# Fitting a nanobody to CheW

How does a binder cover a greasy patch without stranding the charges around it? This site on the chemotaxis protein CheW from Brockia lithotrophica mixes leucine, valine and proline with glutamate and arginine, spread mostly over strands and loops. Burying the nonpolar groups is favorable, but any polar group stripped of water needs a new partner.

Every structure and every verdict on binding here comes from computation, not from experiment.

The target sequence: MELLRTEGKEGRERESKFVFFRLGSEMYGVDVRYVRSIERLGAVTRVPHSPPYVRGVMNLRGSVIPLVDLRLRLGLPAGETSERTRVLIVNLGDKEIGYIVDEANDVRDLTEASVEPTPEVAKTERARYLAGVARIGEELVLLLDLTRILNEEETQELEEMR

The starting nanobody (VHH): EVQLVESGGGLVQAGGSLRLFCAASGFTFDGYASAWLRQAPGKRREWVALISGIDIALYADSVKDRFTISRDNAKNTVSLQMNSLKPEDTAIYFCARGEDDGRRLWGQGTQVTVSS

The two are predicted to dock like this:
Amino acid sequence: MELLRTEGKEGRERESKFVFFRLGSEMYGVDVRYVRSIERLGAVTRVPHSPPYVRGVMNLRGSVIPLVDLRLRLGLPAGETSERTRVLIVNLGDKEIGYIVDEANDVRDLTEASVEPTPEVAKTERARYLAGVARIGEELVLLLDLTRILNEEETQELEEMR
Amino acid sequence: EVQLVESGGGLVQAGGSLRLFCAASGFTFDGYASAWLRQAPGKRREWVALISGIDIALYADSVKDRFTISRDNAKNTVSLQMNSLKPEDTAIYFCARGEDDGRRLWGQGTQVTVSS
């Protein structure tokens, strides 16, 4: 099991910055290096025959961005959109993907001491995307590894929707 | 009507074990975060254990390695196995489940008393 890639083993600096977001009653975090921007959910054009976790595509300033319903991708119950709904625009190599989340918050630093290794249960299907767990005050944050959320085949399928 | 009902509390001697259950009616635990909290006399309610919607279990330091939270989706229950109980574990234990809007649904609580 690997801790977050930005933690301590290779460098002098121990800080990693994360974008925090909410799915239901739970707080999640992803490494800010992969997040290009946080956008409001715009008009969604459905894509026929797409996987269930794909909401469709959104036009962002002339670019067509495929939208992944992150709740559904993680095996969580579907939620309703609201004025708080946000889209995390993520760069994975040459590809841009939008992850729909219930709410997105500010960027915060995590210290190495506040991040715990992923528990052994992380070998389950639902937890395979987990990079670690952090405690921030009284709040618990589930840290996701964005590079694990979609495999190469799934990412290529989204690229074809653009 | 949506309800959470805790059970399994009681009197137990220090060093003993007890298993709490939380049963749900009107909704499912599968895919939702659930937690056990406790409140001792004269103290604030404190978090004890959580099982996330993605099946990650987390524990307060005071109970780590002694307590185990589990979700049984077939029976639609959440449970807390409590081993090596200490007098300071004496409290009313509450089950809670997260809702889609970020709020929590609570049970009524079950008393656990650990005697020396």
């Amino acid at each position: 099991m690997e801790l977050l890639r930005t933690e301590g083993k290779e460098g002098r600096e121990r800080e990693s910055k994360f974008v925090f977001f909410r799915l239901g009653s739970e707080m999640y975090g992803v490494d800010v290096r992969y997040v290009r921007s946080i956008e409001r959910l715009g008009a969604v054009t459905r894509v026929p025959h797409s996987p269930p976790y794909v909401r469709g595509v959104m036009n962002l300033r002339g670019s067509v961005i495929p939208l992944v319903d992150l709740r559904l991708r993680l095996g969580l119950p579907a939620g309703e959109t609201s004025e708080r709904t946000r889209v995390l625009i993520v760069n994975l190599g040459d590809k841009e993907i939008g992850y729909i989340v219930d709410e997105a918050n500010d960027v915060r630093d995590l210290t190495e001491a506040s991040v715990e290794p992923t528990p052994e249960v992380a070998k389950t299907e639902r937890a395979r995307y987990l990079a670690g767990v952090a405690r921030i005050g009284e709040e618990l944050v589930l840290l996701l590894d964005l590079t694990r959320i979609l495999n190469e085949e799934e990412t290529q399928e989204l690229e074809e929707m653009r | 009507e949506v309800q959470l009902v805790e059970s399994g509390g009681g009197l137990v001697q220090a060093g003993g074990s007890l298993r709490l259950f939380c049963a749900a009616s009107g909704f499912t635990f599968d895919g939702y975060a659930s937690a056990w909290l406790r409140q001792a006399p004269g103290k604030r309610r404190e978090w004890v254990a959580l099982i996330s919607g993605i099946d990650i279990a987390l524990y307060a330091d005071s109970v780590k390695d002694r307590f185990t939270i589990s979700r049984d989706n077939a029976k639609n229950t959440v449970s807390l196995q409590m081993n090596s109980l200490k007098p300071e574990d004496t409290a009313i234990y509450f089950c809670a489940r997260g809702e889609d809007d970020g709020r929590r649904l609570w049970g009524q609580g079950t008393q656990v008393t650990v005697s020396s």

Residues are numbered sequentially along each chain, not by an antibody scheme. Each trial mutates the incumbent, meaning the best binder so far.

## 1. S52E

Ser52, in the binder's CDR2, only grazes target Glu26 and Leu142. Would S52E strengthen the predicted grip?

No, the computed grip is far weaker, and the variant finds no reliable placement. A likely reason is that glutamate is too long for this spot, and its charge may also repel target Glu26.

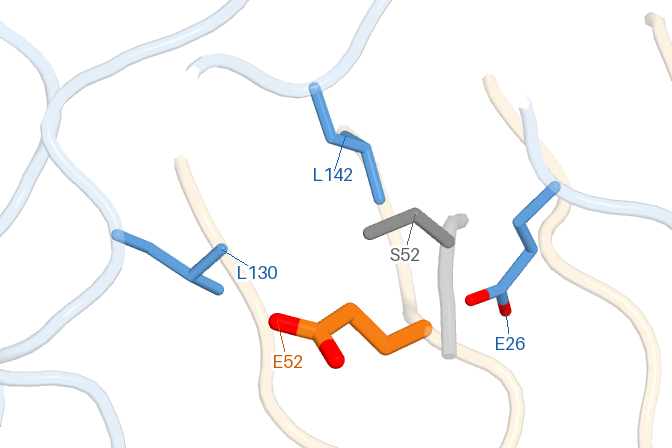
S52E beside target Glu26, Leu130 and Leu142, with the old side chain gray, the new one orange and target residues blue. Throughout, dashed lines are the polar contacts of just the one model drawn; only those that persist from model to model count as bonds in the text.

## 2. G53L

The binder's Gly53 hydrogen-bonds through its backbone to target Glu26. True or false: would G53L cost some predicted binding?

True, much of the predicted binding is lost. No dependable pose emerges, which suggests that this part of CDR2 needs glycine's small size or backbone freedom to approach the target.

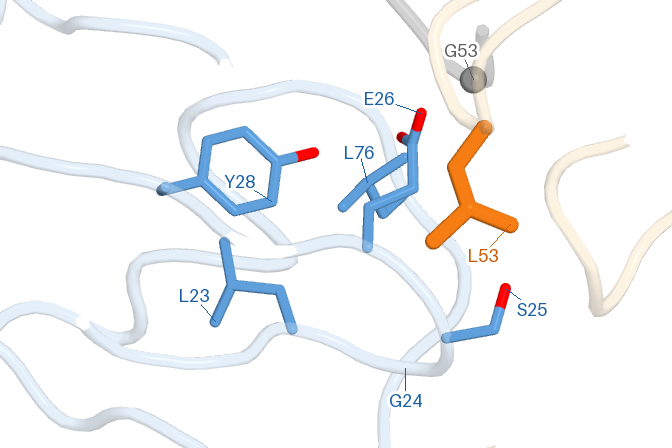
G53L with target Gly24, Ser25, Glu26, Tyr28 and Leu76.

## 3. S52N

Binder Ser52 still rests lightly against target Glu26 and Leu142. Is the S52N variant predicted to bind worse than the incumbent?

Yes, far worse in the model, and its position on the target is uncertain. Asparagine is neutral, so charge alone cannot explain both results here. Limited room is the simpler inference.

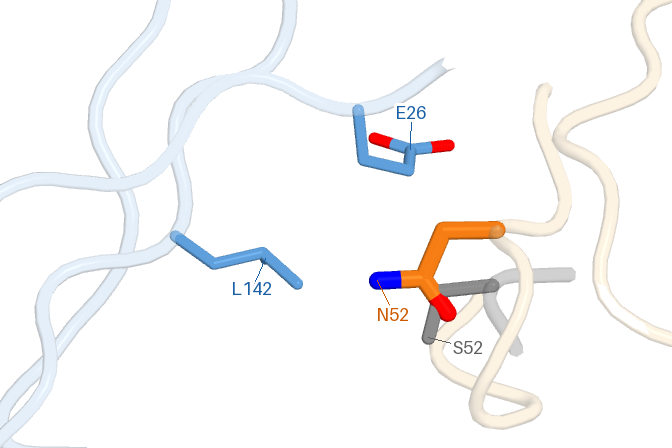
S52N beside target Glu26 and Leu142.

## 4. D100I

Asp100, in the binder's CDR3, forms a salt bridge with Arg71 on a target helix. Would D100I tighten the modelled hold?

No, the modelled hold is much weaker, with no trustworthy pose. Isoleucine cannot pair with a charge, so the mutation probably removes an anchor for CDR3.

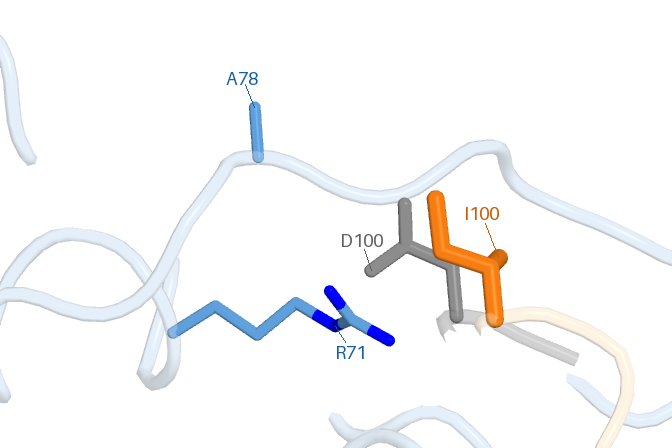
D100I, laid onto the earlier design's pose, with target Arg71 and Ala78.

## 5. Y32M

Tyr32, in the binder's CDR1, lies against target Pro77. True or false: is Y32M expected to give up some binding?

True, predicted binding drops. Met32 makes no lasting contact, and binder Asp100 loses its salt bridge to target Arg71. Aromatic rings stack well on proline, and flexible methionine may fail to steady the binder in the same way.

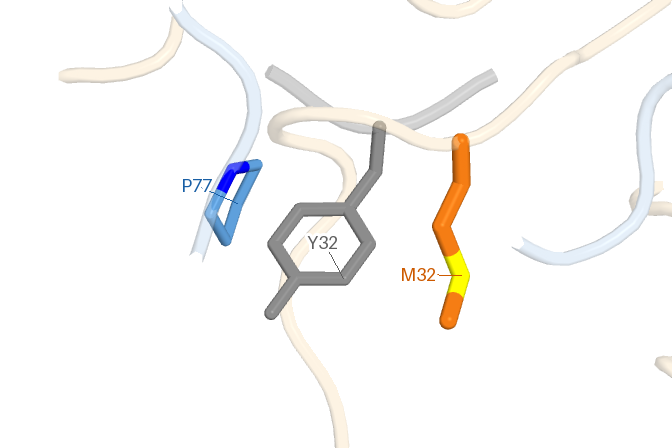
Y32M beside target Pro77.

## 6. A33Y

The binder's Ala33 sits against target Glu26. Is the A33Y variant worse at binding than the incumbent in the model?

No, it is predicted to be better, and A33Y is carried forward. Tyr33 keeps the Glu26 contact and adds a backbone hydrogen bond to target Ser25. The larger side chain may fill spare space and settle CDR1 where that bond can form.

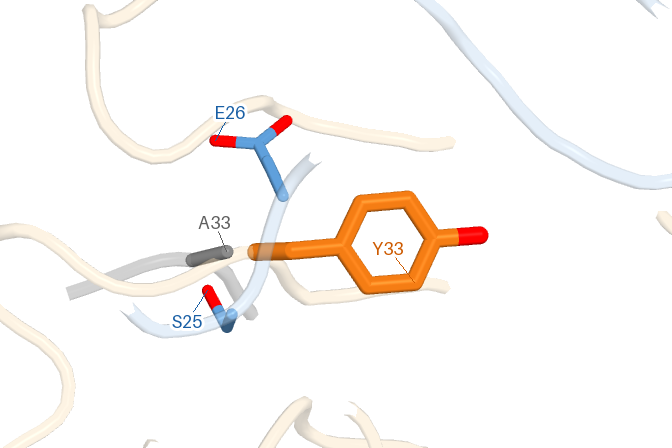
A33Y with target Ser25 and Glu26.

## 7. I56L and D101T

Binder Ile56 nestles against target Pro119, Ala127 and Leu130, while binder Asp101 skims target Arg22, Gly24 and Arg84. Would I56L with D101T strengthen the computed grip?

No, predicted binding stays roughly where it is, and the incumbent remains. Leu56 only brushes target Leu130, Val133 and Leu142, Thr101 grazes target Arg22, and binder Ile54 picks up target Ala127. Small gains and losses may cancel.

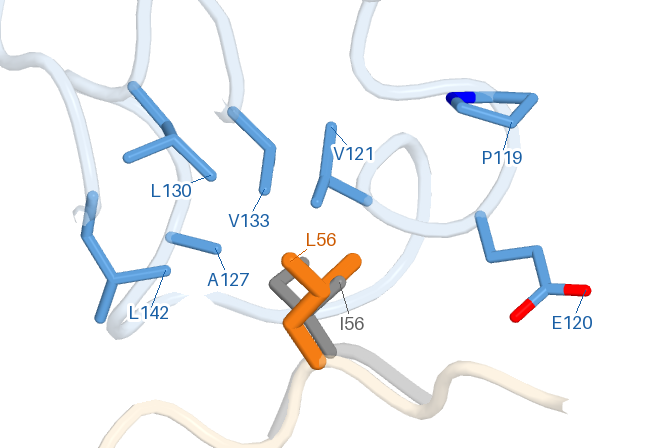
I56L among target Pro119, Ala127, Leu130, Val133 and Leu142.

## 8. Y33H

Binder Tyr33 leans on target Glu26 and bonds through its backbone to target Ser25. True or false: would Y33H cost predicted binding?

True, and the computed loss is large. His33 keeps both contacts, and binder Ile56 gains one with target Ala122. However, binder Tyr32 leaves target Pro77, and binder Asp55 loses its salt bridge to target Arg126. The smaller, more polar ring may seat the surrounding loops differently.

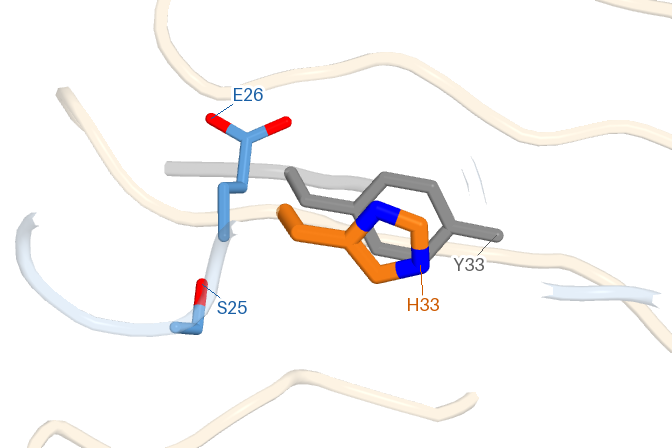
Y33H with target Ser25 and Glu26.

## 9. E99L

Glu99, in the binder's CDR3, has only glancing contact with target Gly24 and Ser25. Is the E99L variant expected to bind worse than the incumbent?

No, it is expected to bind better, and it becomes the incumbent. Leu99 forms a backbone-to-backbone hydrogen bond with target Ser25. The side chain presumably helps indirectly, by shaping the loop or by removing a charge that is costly to bury.

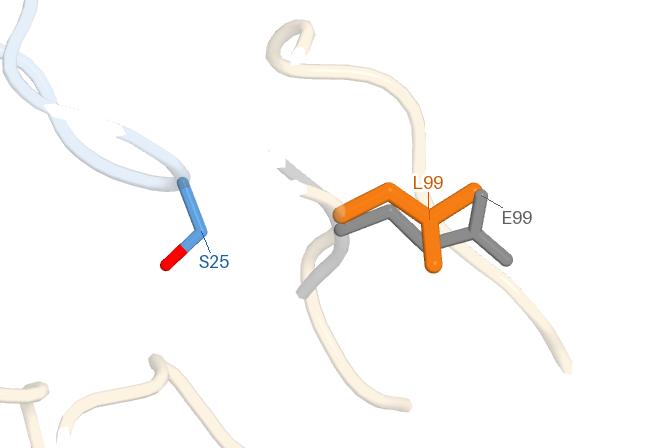
E99L beside target Ser25.

## 10. G31A and G102W

Binder Gly31 brushes target Leu76, Pro77 and Arg126, and binder Gly102 just reaches target Arg22 and Gly24. Would G31A with G102W improve the predicted hold?

No, the predicted hold is far weaker, and the pose shifts. Ala31 makes backbone hydrogen bonds with target Ser25. Trp102 presses against target Phe21, Arg22, Met27 and Glu103, hydrogen-bonding to the last, and binder Trp47, Ile56 and Leu58 gain packing.

Meanwhile, binder Asp30, Tyr32 and Tyr33 lose their respective links to target Arg126, Pro77 and Ser25. The new contacts apparently do not repay dislodging CDR1, though neither mutation can be blamed alone.

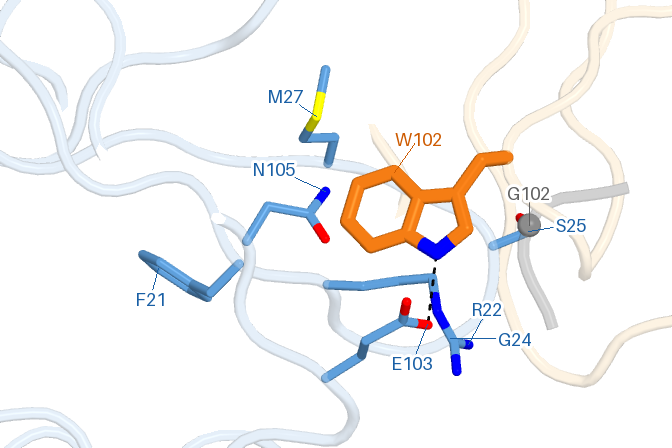
G102W with target Phe21, Arg22, Met27 and Glu103.

## 11. G31Q and Y33T

Binder Gly31 skims target Leu76, Pro77 and Arg126, while binder Tyr33 engages target Ser25 and Glu26. True or false: would G31Q with Y33T sacrifice modelled binding?

True, modelled binding falls sharply, and no convincing pose remains. Glutamine may crowd the target, or threonine may leave the ring's space empty. This trial cannot separate the two.

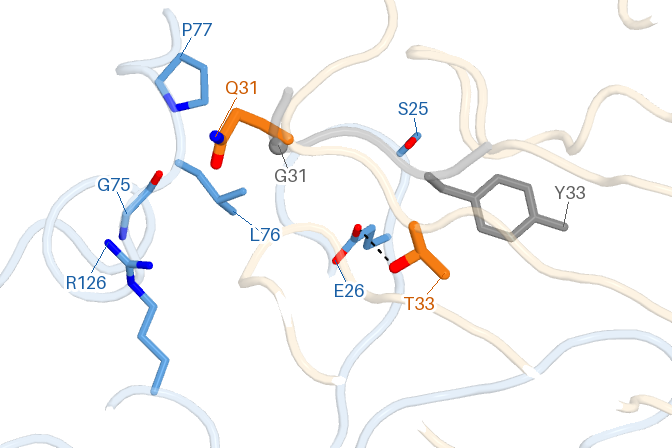
G31Q and Y33T with target Ser25, Glu26, Leu76, Pro77 and Arg126.

## 12. G31D

Binder Gly31 keeps its faint contact with target Leu76, Pro77 and Arg126. Is the G31D variant computed to bind worse than the incumbent?

Yes, far worse by prediction, and it cannot be placed reliably. Aspartate could in principle pair with the nearby arginine, but every variant that replaces this glycine fares badly. Tight space or an unusual backbone shape may matter more than charge.

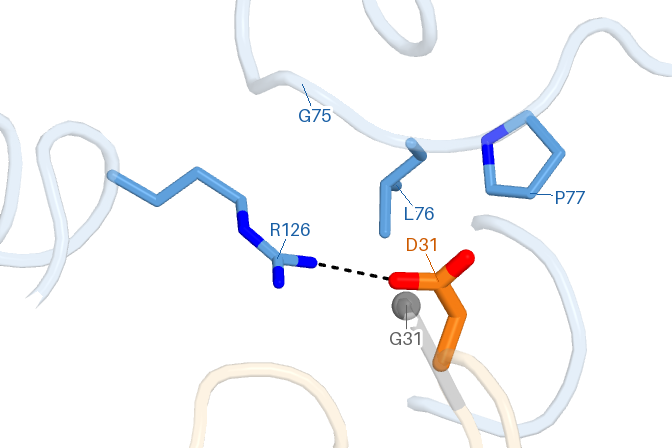
G31D with target Gly75, Leu76, Pro77 and Arg126.

## 13. D30F and G102S

Binder Asp30 forms a salt bridge with target Arg126, and binder Gly102 grazes target Arg22 and Gly24. Would D30F with G102S strengthen the expected grip?

No, the expected grip weakens greatly, leaving no well-defined pose. Phenylalanine cannot keep the salt bridge, a plausible cause, but serine may also disturb the CDR3 backbone.

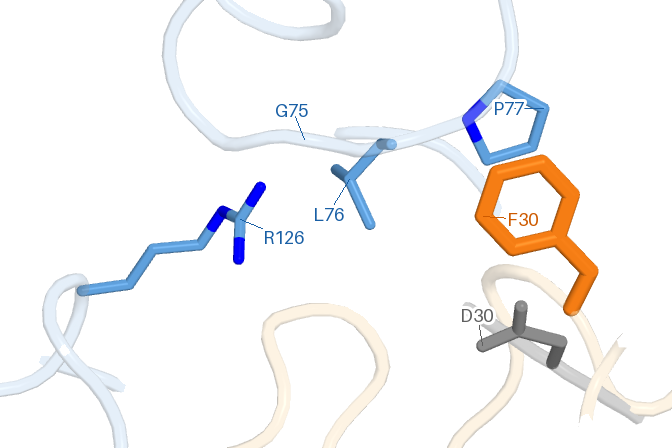
D30F with target Gly75, Leu76, Pro77 and Arg126.

## 14. L99G

Binder Leu99 shares a backbone hydrogen bond with target Ser25. True or false: would L99G cost computed binding?

True, predicted binding drops steeply. Gly99 keeps the same bond, so the contacts do not explain the result. Since both glutamate and glycine fare worse here, leucine's nonpolar bulk may be supporting the loop.

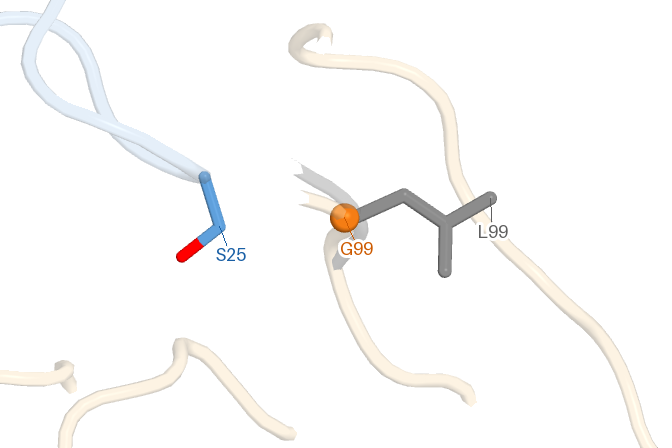
L99G beside target Ser25.

## 15. I56V and A57I

Binder Ile56 now rests on target Ala127 and Leu130, while binder Ala57 has no consistent target contact. Is the variant with I56V and A57I predicted to bind worse than the incumbent?

No, it is better in the model, and both mutations are kept. Val56 fits against target Pro119, Leu130 and Leu142. Ile57 lies along target Glu120 and Ala122 and pairs backbones with Glu120. Binder Asp55 gains packing and a backbone-to-backbone bond with target Ala122, although binder Ile54 loses target Leu130.

Valine and isoleucine branch at the beta carbon and favor extended backbones, which may align CDR2 with this target loop. The credit belongs to the pair.

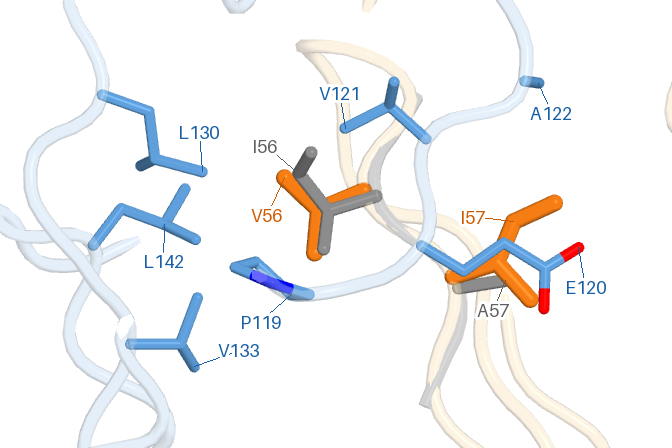
I56V and A57I with target Pro119, Glu120, Ala122, Leu130 and Leu142.

## 16. I57W

Binder Ile57 touches target Glu120 and Ala122, with a backbone bond to the former. Would I57W strengthen the modelled grip?

No, the modelled grip weakens, and the incumbent stays. Trp57 meets target Val121 instead, and binder Ile54 gains target Leu74, but the Glu120 bond disappears along with binder Asp55's hold on Ala122. The bulky ring probably pries the two backbones apart.

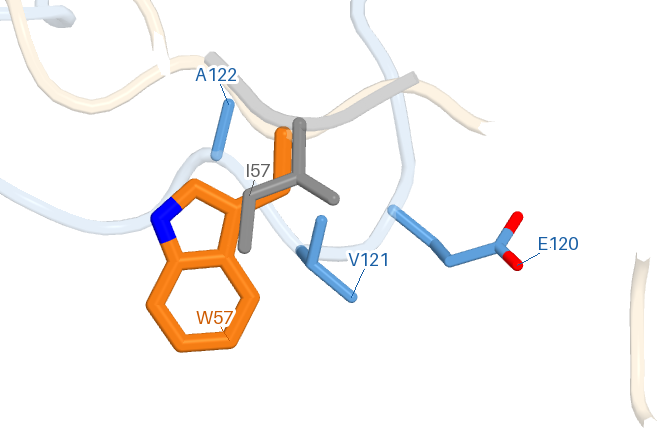
I57W with target Glu120, Val121 and Ala122.

## The resulting design

The best design carries A33Y, I56V, A57I and E99L. It is predicted to bind far better than the starting nanobody, and its interface is modelled with confidence.

Its sequence: EVQLVESGGGLVQAGGSLRLFCAASGFTFDGYYSAWLRQAPGKRREWVALISGIDVILYADSVKDRFTISRDNAKNTVSLQMNSLKPEDTAIYFCARGLDDGRRLWGQGTQVTVSS

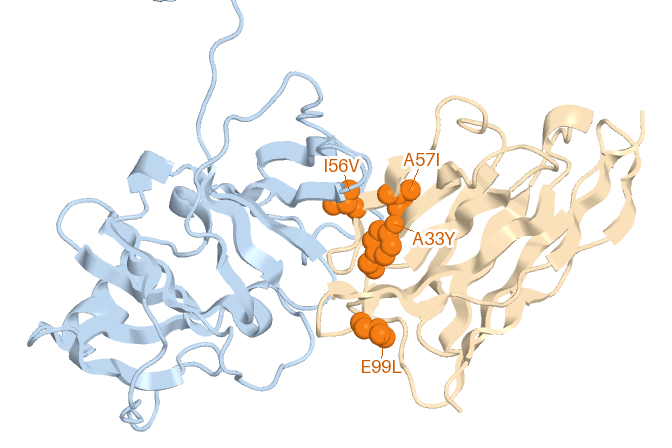
The whole final complex, with the target pale blue, the binder pale orange and the side chains that differ from the start as orange spheres.

## What does this target want from a binder?

The predictions favor a nonpolar CDR2 patch supported by backbone hydrogen bonds and salt bridges. Binder Ile54 and Val56 together cover target Tyr28, Leu76, Pro119, Leu130 and Leu142, while binder Leu50 and Leu58 meet target Leu140. Acidic side chains suit binder positions 30 and 55, which pair with target Arg126, and position 100, which pairs with target Arg71.

Each predicted gain comes with new backbone hydrogen bonding to a target loop. The favored binder residues are tyrosine at 33 and leucine at 99, both beside target Ser25, and valine at 56 with isoleucine at 57, along target Pro119 to Ala122. Tyrosine is also preferred at binder position 32, against target Pro77.

The predictions argue against enlarging binder Gly31, Ser52 or Gly53, making position 100 nonpolar, stripping the side chain from 99, or placing histidine at 33 or tryptophan at 57. Binder Gly102, which pairs backbones with target Gly24 in the final model, seems worth keeping, though it is only ever changed alongside another residue. Overall, the models favor side chains that let the backbones meet while leaving the existing anchors in place.